The target is a DUF2185 domain-containing protein, and the sequence used here may be a single domain of it. The binding site is made mostly of loops, with small contributions from helices and strands, and it mixes acidic side chains with aromatic and aliphatic ones.

Target sequence: MQFSHISAEQGQWIASACSSADPSTVVAQVPVGYERYVRILHPALDENDQLVSWGTVAKSRNHIITAADLFETVAGLDAQGDPVEEDAWVDTDLPLDQLPEDQWQSLIDTLTVDETEDQKYVVGLWAGYAFIEGGERIQIEQEPDPTLSDEENREAYETALAHAQKPAFGPEVLNSAPLELGGGYRNYHLFEADAQFLAEPLWAQTADGAQRQRPALAFSADHRWMLSTEPYDDCTILGGPASLIEAVLKNPNLETIEVGQFTRIGHSNE

The binder is a 113-residue nanobody (VHH), with the starting sequence: DVQLVESGGGLVQPGGSLRLSCAASESIRRIRILAWYRQGPGEQRELVAVISSQKNIEYADSVKGRFTISRDNAKNMVYLLMSNLRPEDTAVYYCNRYEGKPWGQGTQVTVSS

The predicted pose of the binder on its target:
């Protein structure tokens, strides 16, 4: 067994620690008190759907990336996505809302390299994904099989529809109270997981395929490190021991920038 | 300045379907979150659905399972497919950036009983 549902109580230390923080600060997402913090920047896509780093975009505009920058600033855009510079990078999509699979795996390998094989982790699945509850919002199209009778085709359609609309989880998840952050602004289902699941999540197999979203929250069971990816954000934030953060900063597969626990992301110093 | 123009509203019977369109004057690739809102007679404008640049989607509880938002970055279009419509879905529907201004004129949807 690679992961199992656990009570939201196991994450209340995050809700308690982050509840009074200024929403734009690092510690609104990752509790205060770690030795060091890092932003792990999500790559963007160029017009050919190829990954592009923040550094590549910044270099094209002679911009020096700061710890508080949003990608829009790096690209010469305002917070609404409008160009504010003549050299604005307007032909690229915004960053992915999670790390690509290979970058996520490289991050997790760095976080877990010195831990025992039986170490456990807590992972949070954002409750906003449609596949969790399934139901009537899920629709399918299925062409009749000409080798089958009309009744056989109807039964096949009804079976396929019922499968597609099946919730990904049973009542132990669906009827549980989620972990609520930001006064209920963001809700998460928590699971205990091993390192293999953390590196290569597979939450469910649904009609739309394998659901492999990177955990929006993850931490070691002893709280030694913790990471958070706010839905729709351009980065993953990690807090942990100084040596662990240094290893992440030096990971050549990741684009990172060190931040302070009170850094206000999206706000300039002048 | 990206302008967003709604269309596709009309009169429809309960249980019917309607597809709303939102055309952008410039690229929507740079817009992190696009949204549909609606405002019924005498009501406050309410969020109906959002879609991120990476196509993550959230819906208001009142429309889950009946409405589908999508975005086509190549065509600079946002869509709202509404099915199983009810009289309470009667409203002016607006497309905007999440928490953006200004508002367009919207498109009227009327579900007659």
């Amino acid at each position: 067994m690679q992961f199992s549902h656990i009570s939201a109580e196991q994450g209340q230390w995050i809700a308690s620690a982050c509840s009074s923080a200024d929403p734009s600060t690092v510690v609104a997402q990752v509790p205060v008190g770690y030795e060091r913090y890092v932003r792990i920047l999500h790559p963007a896509l160029d017009e050919n759907d190829q990954l592009v780093s923040w550094g590549t975009v910044a270099k094209s505009r002679n911009h020096i990336i700061t710890a508080a920058d949003l990608f829009e600033t790096v690209a010469g855009l305002d917070a609404q996505g409008d160009p504010v510079e003549e050299d604005a990078w307007v032909d690229t999509d915004l960053p992915l809302d999670q790390l690509p699979e290979d970058q996520w795996q490289s991050l997790i390998d760095t976080l877990t390299v010195d831990e025992t094989e039986d170490q456990k982790y807590v992972v949070g699945l954002w409750a906003g994904y449609a596949f969790i509850e399934g139901g009537e919002r899920i629709q399918i199209e299925q062409e009749p099989d000409p080798t089958l009778s009309d009744e056989e085709n109807r039964e096949a359609y009804e079976t396929a529809l019922a499968h597609a609309q099946k919730p990904a989880f049973g009542p132990e998840v669906l009827n549980s109270a989620p972990l609520e952050l930001g006064g209920g602004y963001r809700n998460y289902h928590l699971f205990e997981a091993d390192a293999q699941f953390l590196a290569e999540p597979l939450w469910a197999q649904t009609a739309d395929g394998a659901q492999r979203q990177r955990p929006a929250l993850a931490f070691s069971a002893d709280h030694r490190w913790m990471l958070s990816t706010e839905p729709y954000d351009d980065c993953t934030i990690l807090g942990g021991p100084a040596s662990l953060i240094e290893a992440v900063l030096k990971n050549p597969n990741l684009e990172t920038i060190e931040v302070g626990q009170f850094t206000r992301i999206g706000h300039s110093n002048e | 300045d990206v302008q967003l123009v709604e269309s596709g509203g009309g009169l429809v019977q309960p249980g019917g379907s309607l597809r709303l369109s939102c055309a952008a004057s410039e690229s929507i690739r740079r817009i992190r979150i696009l949204a549909w809102y609606r405002q019924g007679p005498g009501e406050q404008r309410e969020l109906v659905a959002v879609i991120s640049s990476q196509k993550n989607i959230e819906y208001a509880d009142s429309v889950k399972g009946r409405f589908t938002i999508s975005r086509d970055n190549a065509k600079n279009m946002v869509y709202l497919l509404m099915s199983n419509l009810r009289p309470e879905d009667t409203a002016v529907y607006y497309c905007n950036r999440y928490e953006g201004k200004p508002w367009g004129q919207g498109t009227q949807v009327t579900v007659s009983s």

Residues are numbered sequentially along each chain, without an antibody numbering scheme, and every mutation is in the binder. All structures and outcomes here are in silico predictions, and none is a measurement. The starting design, which the model cannot place on the target with confidence, serves as the initial running best.

The first variant combines R32A in CDR1 with S53R in CDR2. Without a reliable starting pose, neither old residue has a known partner. The variant underperforms the start in silico. It has no dependable pose either, so contacts cannot explain why moving a positive charge from one loop to the other fares worse. Both mutations are dropped.

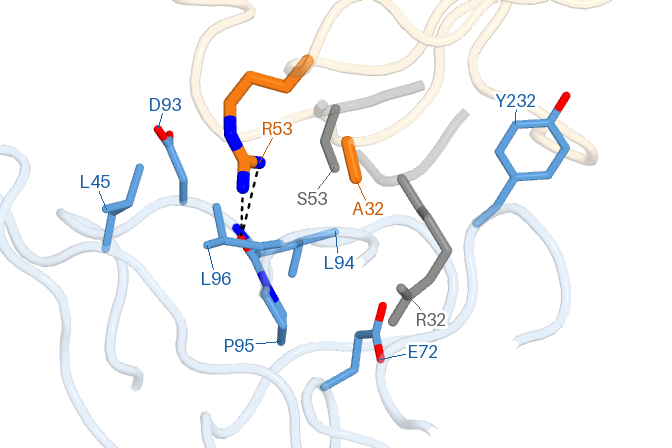
R32A and S53R near target E72, L94, P95 and Y232, with old side chains in gray, new ones in orange and target residues in blue. Throughout, dashed lines are the polar contacts of just the one model drawn; the description keeps to bonds found in a majority of the models.

R30K and I31V are conservative changes at neighboring CDR1 positions, again with no established contacts. Together they are expected to reduce affinity. Lysine keeps the charge and valine keeps the branched hydrophobic shape, but the complex remains too uncertain to show what the smaller side chains cost. The start remains the running best.

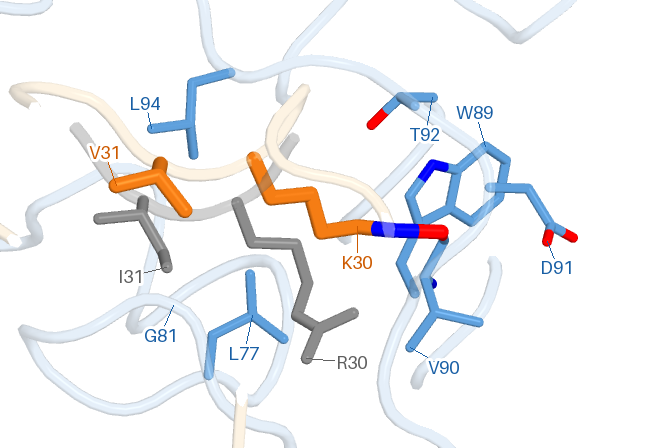
R30K and I31V with target L77, G81, W89, V90 and L94.

R29Y and R32I replace two CDR1 arginines, whose partners are unknown, with an aromatic and an aliphatic residue. This variant underperforms in silico and is set aside. No trustworthy binding mode emerges. Losing positive charge could be unhelpful against an acidic target, though that is only a guess from composition.

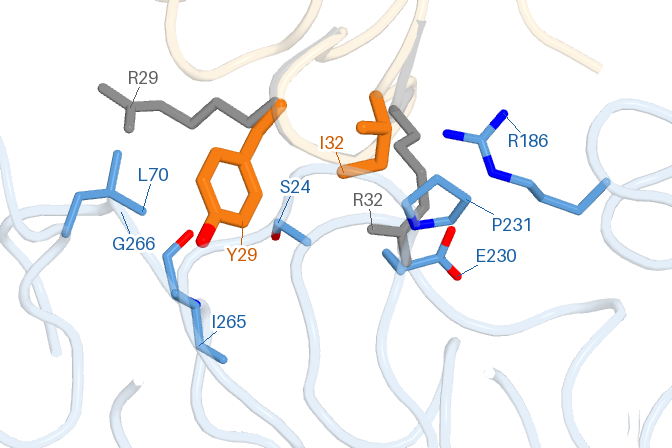
R29Y and R32I, with the old binder laid onto the new pose, near target L70, R186, E230 and P231.

R30W and R32V put a large ring and a small branched side chain into CDR1, in place of arginines that still have no assigned contacts. Predicted affinity falls below that of the start, which is retained. The placement is again unresolved, so there is no structural explanation.

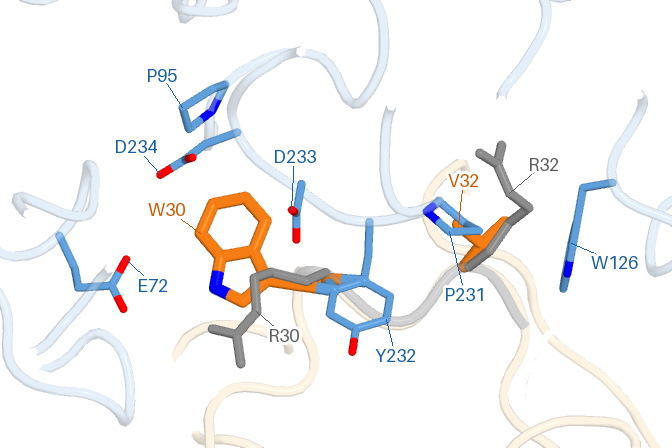
R30W and R32V, with the old binder laid onto the new pose, near target E72, W126, Y232 and D234.

Q54D adds a negative charge to CDR2, and Y98R adds a positive one to CDR3. Neither original residue has a defined place on the target. The variant outperforms the start in silico and becomes the running best.

There is now a pose to read. Binder D54 lies against target L96 and D97 and hydrogen bonds to the backbone of D97, which may help fix CDR2 in place. Both new residues also sit near like charges, binder D54 by target D97 and binder R98 by target R186. Simple charge pairing therefore does not explain the gain, and neither mutation can be credited alone.

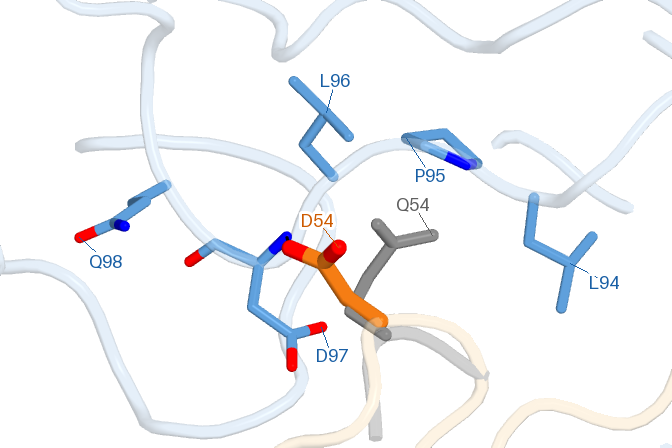
Q54D beside the target loop from L94 to Q98, including L96 and D97.

E99G and K101R both fall in CDR3. Binder E99 makes a backbone hydrogen bond to target Q80, while K101 has no persistent contact. The pair is expected to reduce affinity and is not kept. The model is once more unsure where the binder sits. Glycine can still form backbone hydrogen bonds, but its flexibility may loosen the loop that presents them.

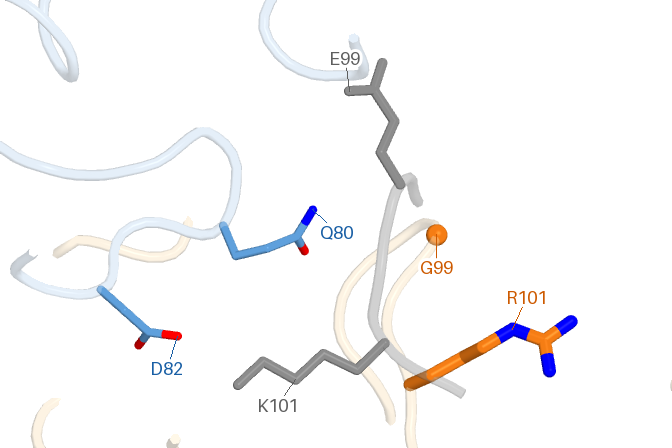
E99G and K101R with target Q80 and D82.

The next variant carries R32K and I33L in CDR1. Binder R32 forms salt bridges with target E72 and D234, rests on L94 and hydrogen bonds to the backbone of Y232. Binder I33 packs against that same tyrosine. In silico, the variant outperforms the running best and replaces it.

K32 makes its salt bridge with target D97 instead. It lies against L94 and Y232 and hydrogen bonds to the backbones of P95 and Y232. L33 keeps the tyrosine contact, while framework T68 loses its packing on target I138. Lysine may fit well between the two target loops, with its carbon chain against hydrophobic groups and its amine near backbone carbonyls, although the leucine could also contribute.

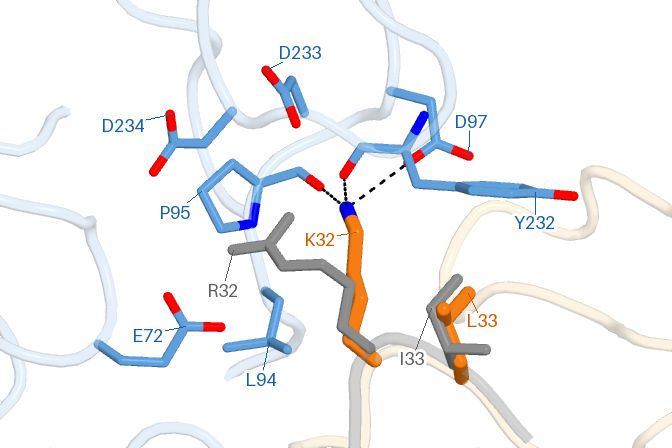
R32K and I33L with target E72, L94, P95, D97, Y232 and D234.

L33Y and E99H introduce rings into CDR1 and CDR3. Binder L33 packs against target Y232, and E99 now only grazes target Q80. The variant is expected to reduce affinity sharply, and it is discarded. Its pose can no longer be assigned reliably. A tyrosine may be too bulky for the space beside Y232, but the histidine could share the blame, since the earlier variant that replaced E99 also lost its pose.

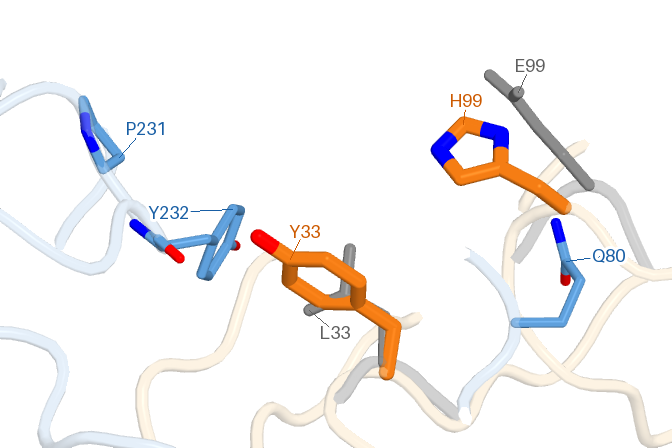
L33Y and E99H, with the variant laid onto the earlier design's pose, near target Q80, P231 and Y232.

S52A in CDR2 comes with G100L in CDR3. Binder S52 hydrogen bonds to target D97 and sits against Y232, while G100 makes only glancing contact with target Q80. This variant underperforms in silico, leaving the running best unchanged.

A52 still packs on the tyrosine but has no hydroxyl to offer D97. L100 gains packing on Q80, and binder K32 loses its hydrogen bond to the backbone of target P95. The missing polar contacts plausibly outweigh the added packing, though replacing a loop glycine may carry its own cost.

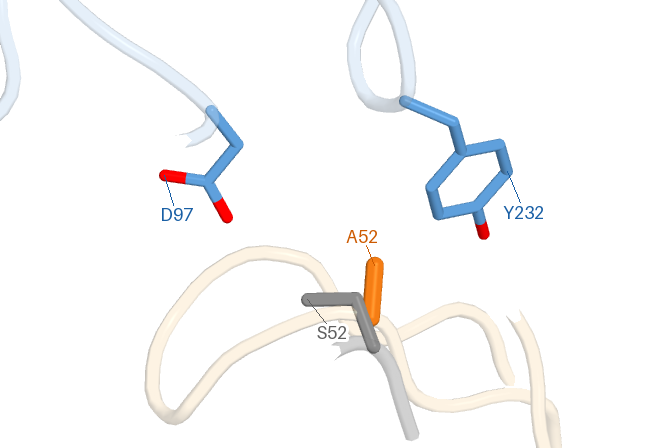
S52A with target D97 and Y232.

S52Y and R97W make both positions aromatic. Binder S52 has the D97 hydrogen bond and Y232 contact just described. Binder R97, in CDR3, forms a salt bridge with target D82, packs on Q80 and hydrogen bonds to its backbone. Predicted affinity drops steeply, so neither mutation survives. No reliable pose remains. Tyrosine may crowd a spot that suits serine, and tryptophan cannot supply the charge that pairs with D82.

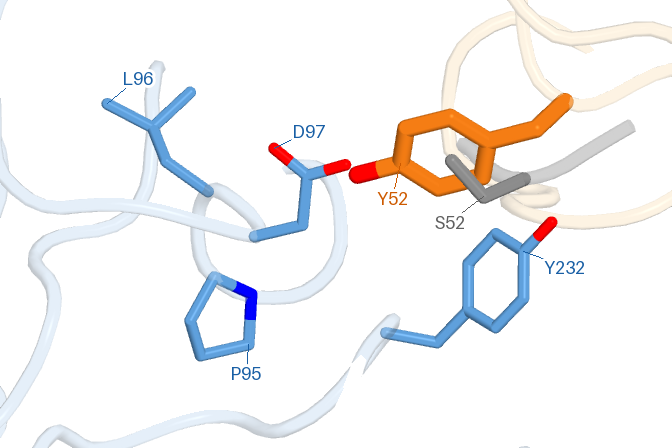
S52Y with target P95, L96, D97 and Y232.

V50I and N56L add hydrophobic character to CDR2. Binder V50 just brushes target Y232, and N56 rests against it. The variant is expected to enhance affinity and is carried forward as the running best.

I50 remains at the fringe of the tyrosine, whereas L56 spreads across target D97, W126, Y129, P231 and Y232. That patch of aromatic rings and proline is a natural surface for a leucine to cover. The contacts point to L56 as the likelier source of the gain, though the two mutations are not tested separately.

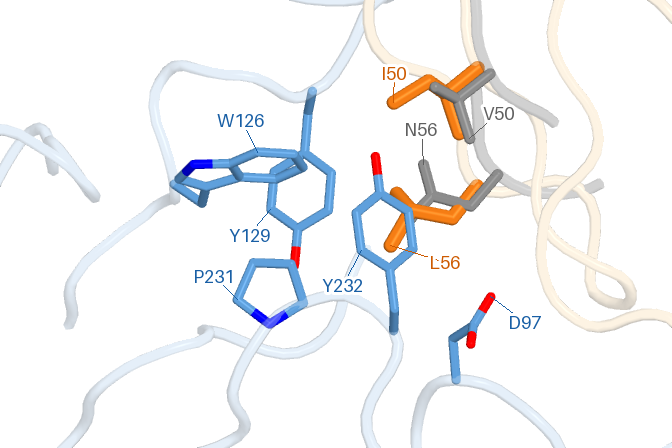
V50I and N56L with target D97, W126, Y129, P231 and Y232.

D54S and L56N place small neutral polar residues in CDR2. Binder D54 packs on target L96 and D97 and bonds to the D97 backbone despite the nearby like charge, while L56 covers the aromatic patch. The variant underperforms by a wide margin in silico and is rejected.

S54 keeps the backbone hydrogen bond but loses the packing. N56 hydrogen bonds to target D97 and touches D97 and Y129, but gives up W126, P231 and Y232. Relieving the charge repulsion and adding a hydrogen bond apparently cannot make up for so much lost packing.

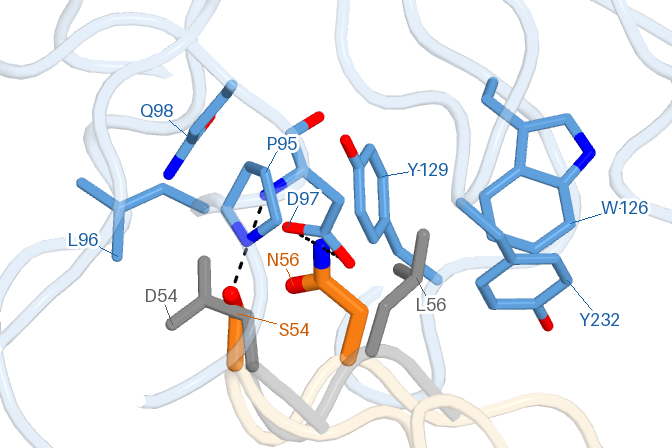
D54S and L56N with target L96, D97, W126, Y129 and Y232.

Another variant pairs L56N with R30Q in CDR1. Binder R30 lies along target L77, G81 and P83 and hydrogen bonds to the backbone of G81, and L56 again starts on the aromatic patch. The combination is expected to reduce affinity, so the running best stands.

Q30 shifts to pack on target L77, V90 and L94, with hydrogen bonds to T92 and the backbone of W89. N56 bonds to target D97 and touches Y232 but leaves W126, Y129 and P231, and framework T68 loses its packing on target R137. Both variants containing L56N cover less of the patch and fare worse, which supports leucine here while leaving the effect of R30Q uncertain.

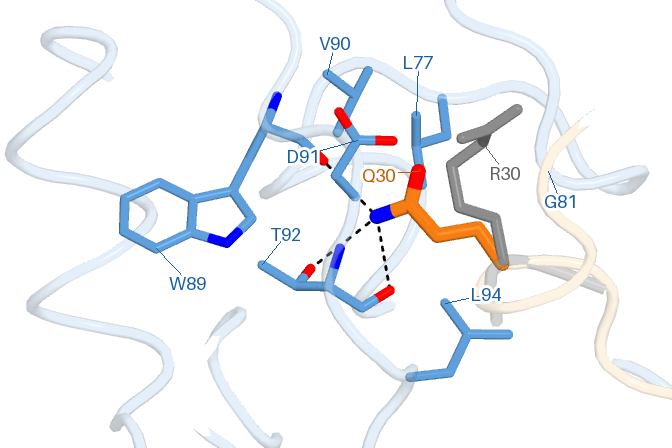
R30Q with target L77, G81, W89, V90, T92 and L94.

L33I, S52R and R97S involve all three CDRs. Binder L33 and S52 both touch target Y232, and S52 hydrogen bonds to D97. Binder R97 engages target D82 and the backbone of Q80. In silico, this variant heavily underperforms the running best and is not adopted.

I33 still packs on Y232, and R52 hydrogen bonds to the target backbone at P95, L96 and P231 through D233. Binder K32 and K55 gain salt bridges to target E72 and D208, respectively. However, S97 offers only a hydrogen bond to Q80, so the D82 salt bridge is gone. Binder K32 also leaves Y232, and R29 loses its salt bridge with target D49. The long R52 may displace K32, showing how a contact-rich side chain can come at its neighbors' expense.

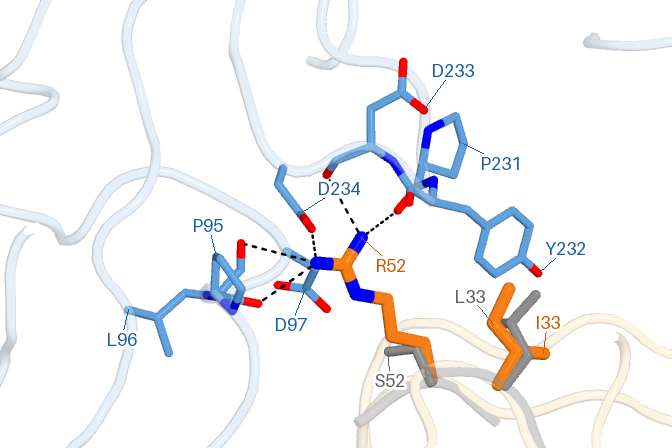
L33I and S52R with target P95, L96, D97, P231, Y232 and D233.

R29L and K55V each exchange a positive charge for a hydrophobic side chain. Binder R29 forms salt bridges with target D49 and D93 and packs on D93, while K55 has only marginal contact with target D97. A large reduction in affinity is predicted, and both mutations are dropped.

L29 still touches D93 but cannot pair with either aspartate. V55 and L56 gain backbone hydrogen bonds to target D97, yet binder R30, S52 and T68 lose packing on target G81, Y232 and R137, respectively. Removing positive charge beside an acidic surface is a likely cause.

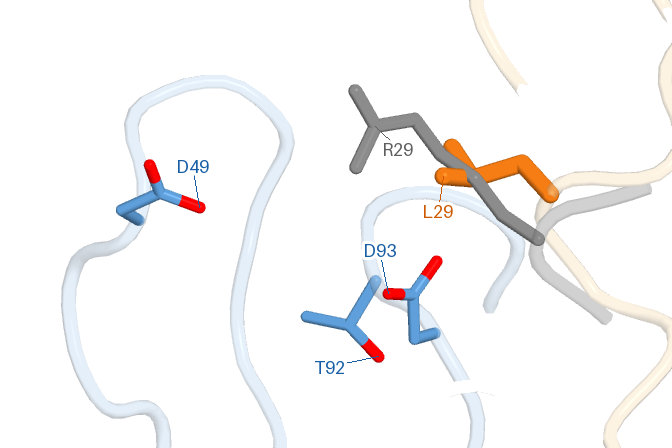
R29L with target D49, T92 and D93.

I57Q in CDR2 arrives with R98I and K101S in CDR3. Binder I57 packs on target A130, R98 barely reaches target Q80, and K101 has no stable partner. The variant outperforms in silico and takes over as the running best.

The new residues do little directly. Q57 skims target W126, G128 and Y232, I98 stays marginal, and S101 still has no lasting contact. Elsewhere, binder E58 gains a salt bridge with target R186, K64 bonds to the backbone of target A127, and N84 bonds to target E136. Binder Y59, K64 and G65 give up contacts with target A130, E133 and Q165, respectively. The gain may come from a reseating of CDR2 and the framework, and it cannot be assigned to one mutation.

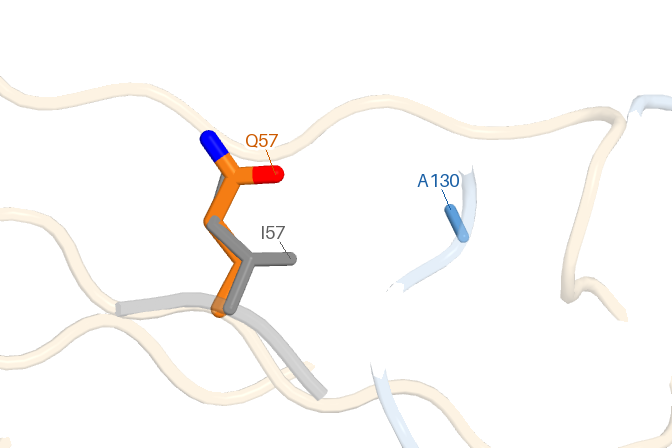
I57Q with target A130.

D54S is now combined with I98S. Binder D54 retains its packing on target L96 and D97 and its backbone hydrogen bond, while I98 lightly touches target Q80. This variant is expected to reduce affinity and is not kept.

S54 packs on L96 and hydrogen bonds to both the backbone and side chain of target D97, and S98 has no steady contact. The polar contacts look better, so they do not readily explain the result. Both D54S variants lose packing on D97, which may matter, but each also carries a second mutation.

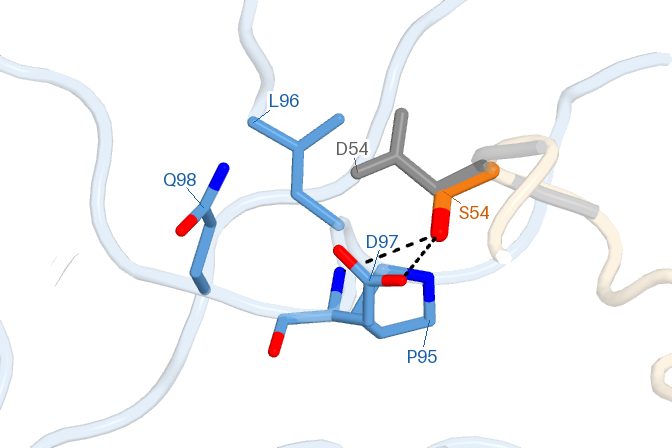
D54S with target P95, L96, D97 and Q98.

The best design overall is the variant that introduces I57Q, R98I and K101S. Relative to the start it carries R32K, I33L, V50I, Q54D, N56L, I57Q, Y98I and K101S. It outperforms the start by a large margin in silico and has a confidently predicted interface.

Final sequence: DVQLVESGGGLVQPGGSLRLSCAASESIRRIKLLAWYRQGPGEQRELVAIISSDKLQEYADSVKGRFTISRDNAKNMVYLLMSNLRPEDTAVYYCNRIEGSPWGQGTQVTVSS

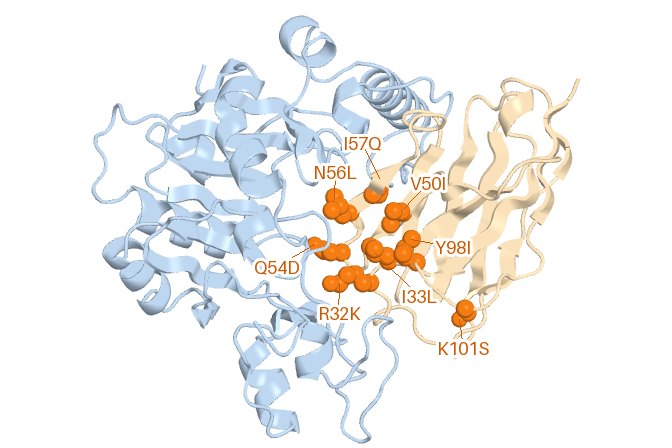
The whole final complex, with the target in pale blue, the binder in pale orange and side chains that differ from the start as orange spheres.

The predictions favor a binder centered on target Y232 and the L94 to D97 loop. The preferred binder residues there are a lysine at 32 that reaches the target backbone, an aliphatic residue at 33, a small hydroxyl at 52 to bond with D97, and a leucine at 56 to cover W126, Y129, P231 and Y232. Aspartate at 54 is present in the best design despite the neighboring like charge.

Around this core, the predictions favor arginines at binder 29 and 97 for target D93 and D82, an arginine at 30 lying along the G81 loop, and a glutamate at 58 for target R186. The framework extends the interface through mostly polar contacts with target E136 to E141, including salt bridges from binder R86 and R19, though these positions are never varied.

The changes to avoid, in silico, are bulky residues at binder 33 or 52, asparagine in place of L56, loss of the positive charge at 29 or 97, and glycine or histidine in place of E99. Because every variant changes more than one residue, these preferences are inferences from combinations, and actual binding remains untested.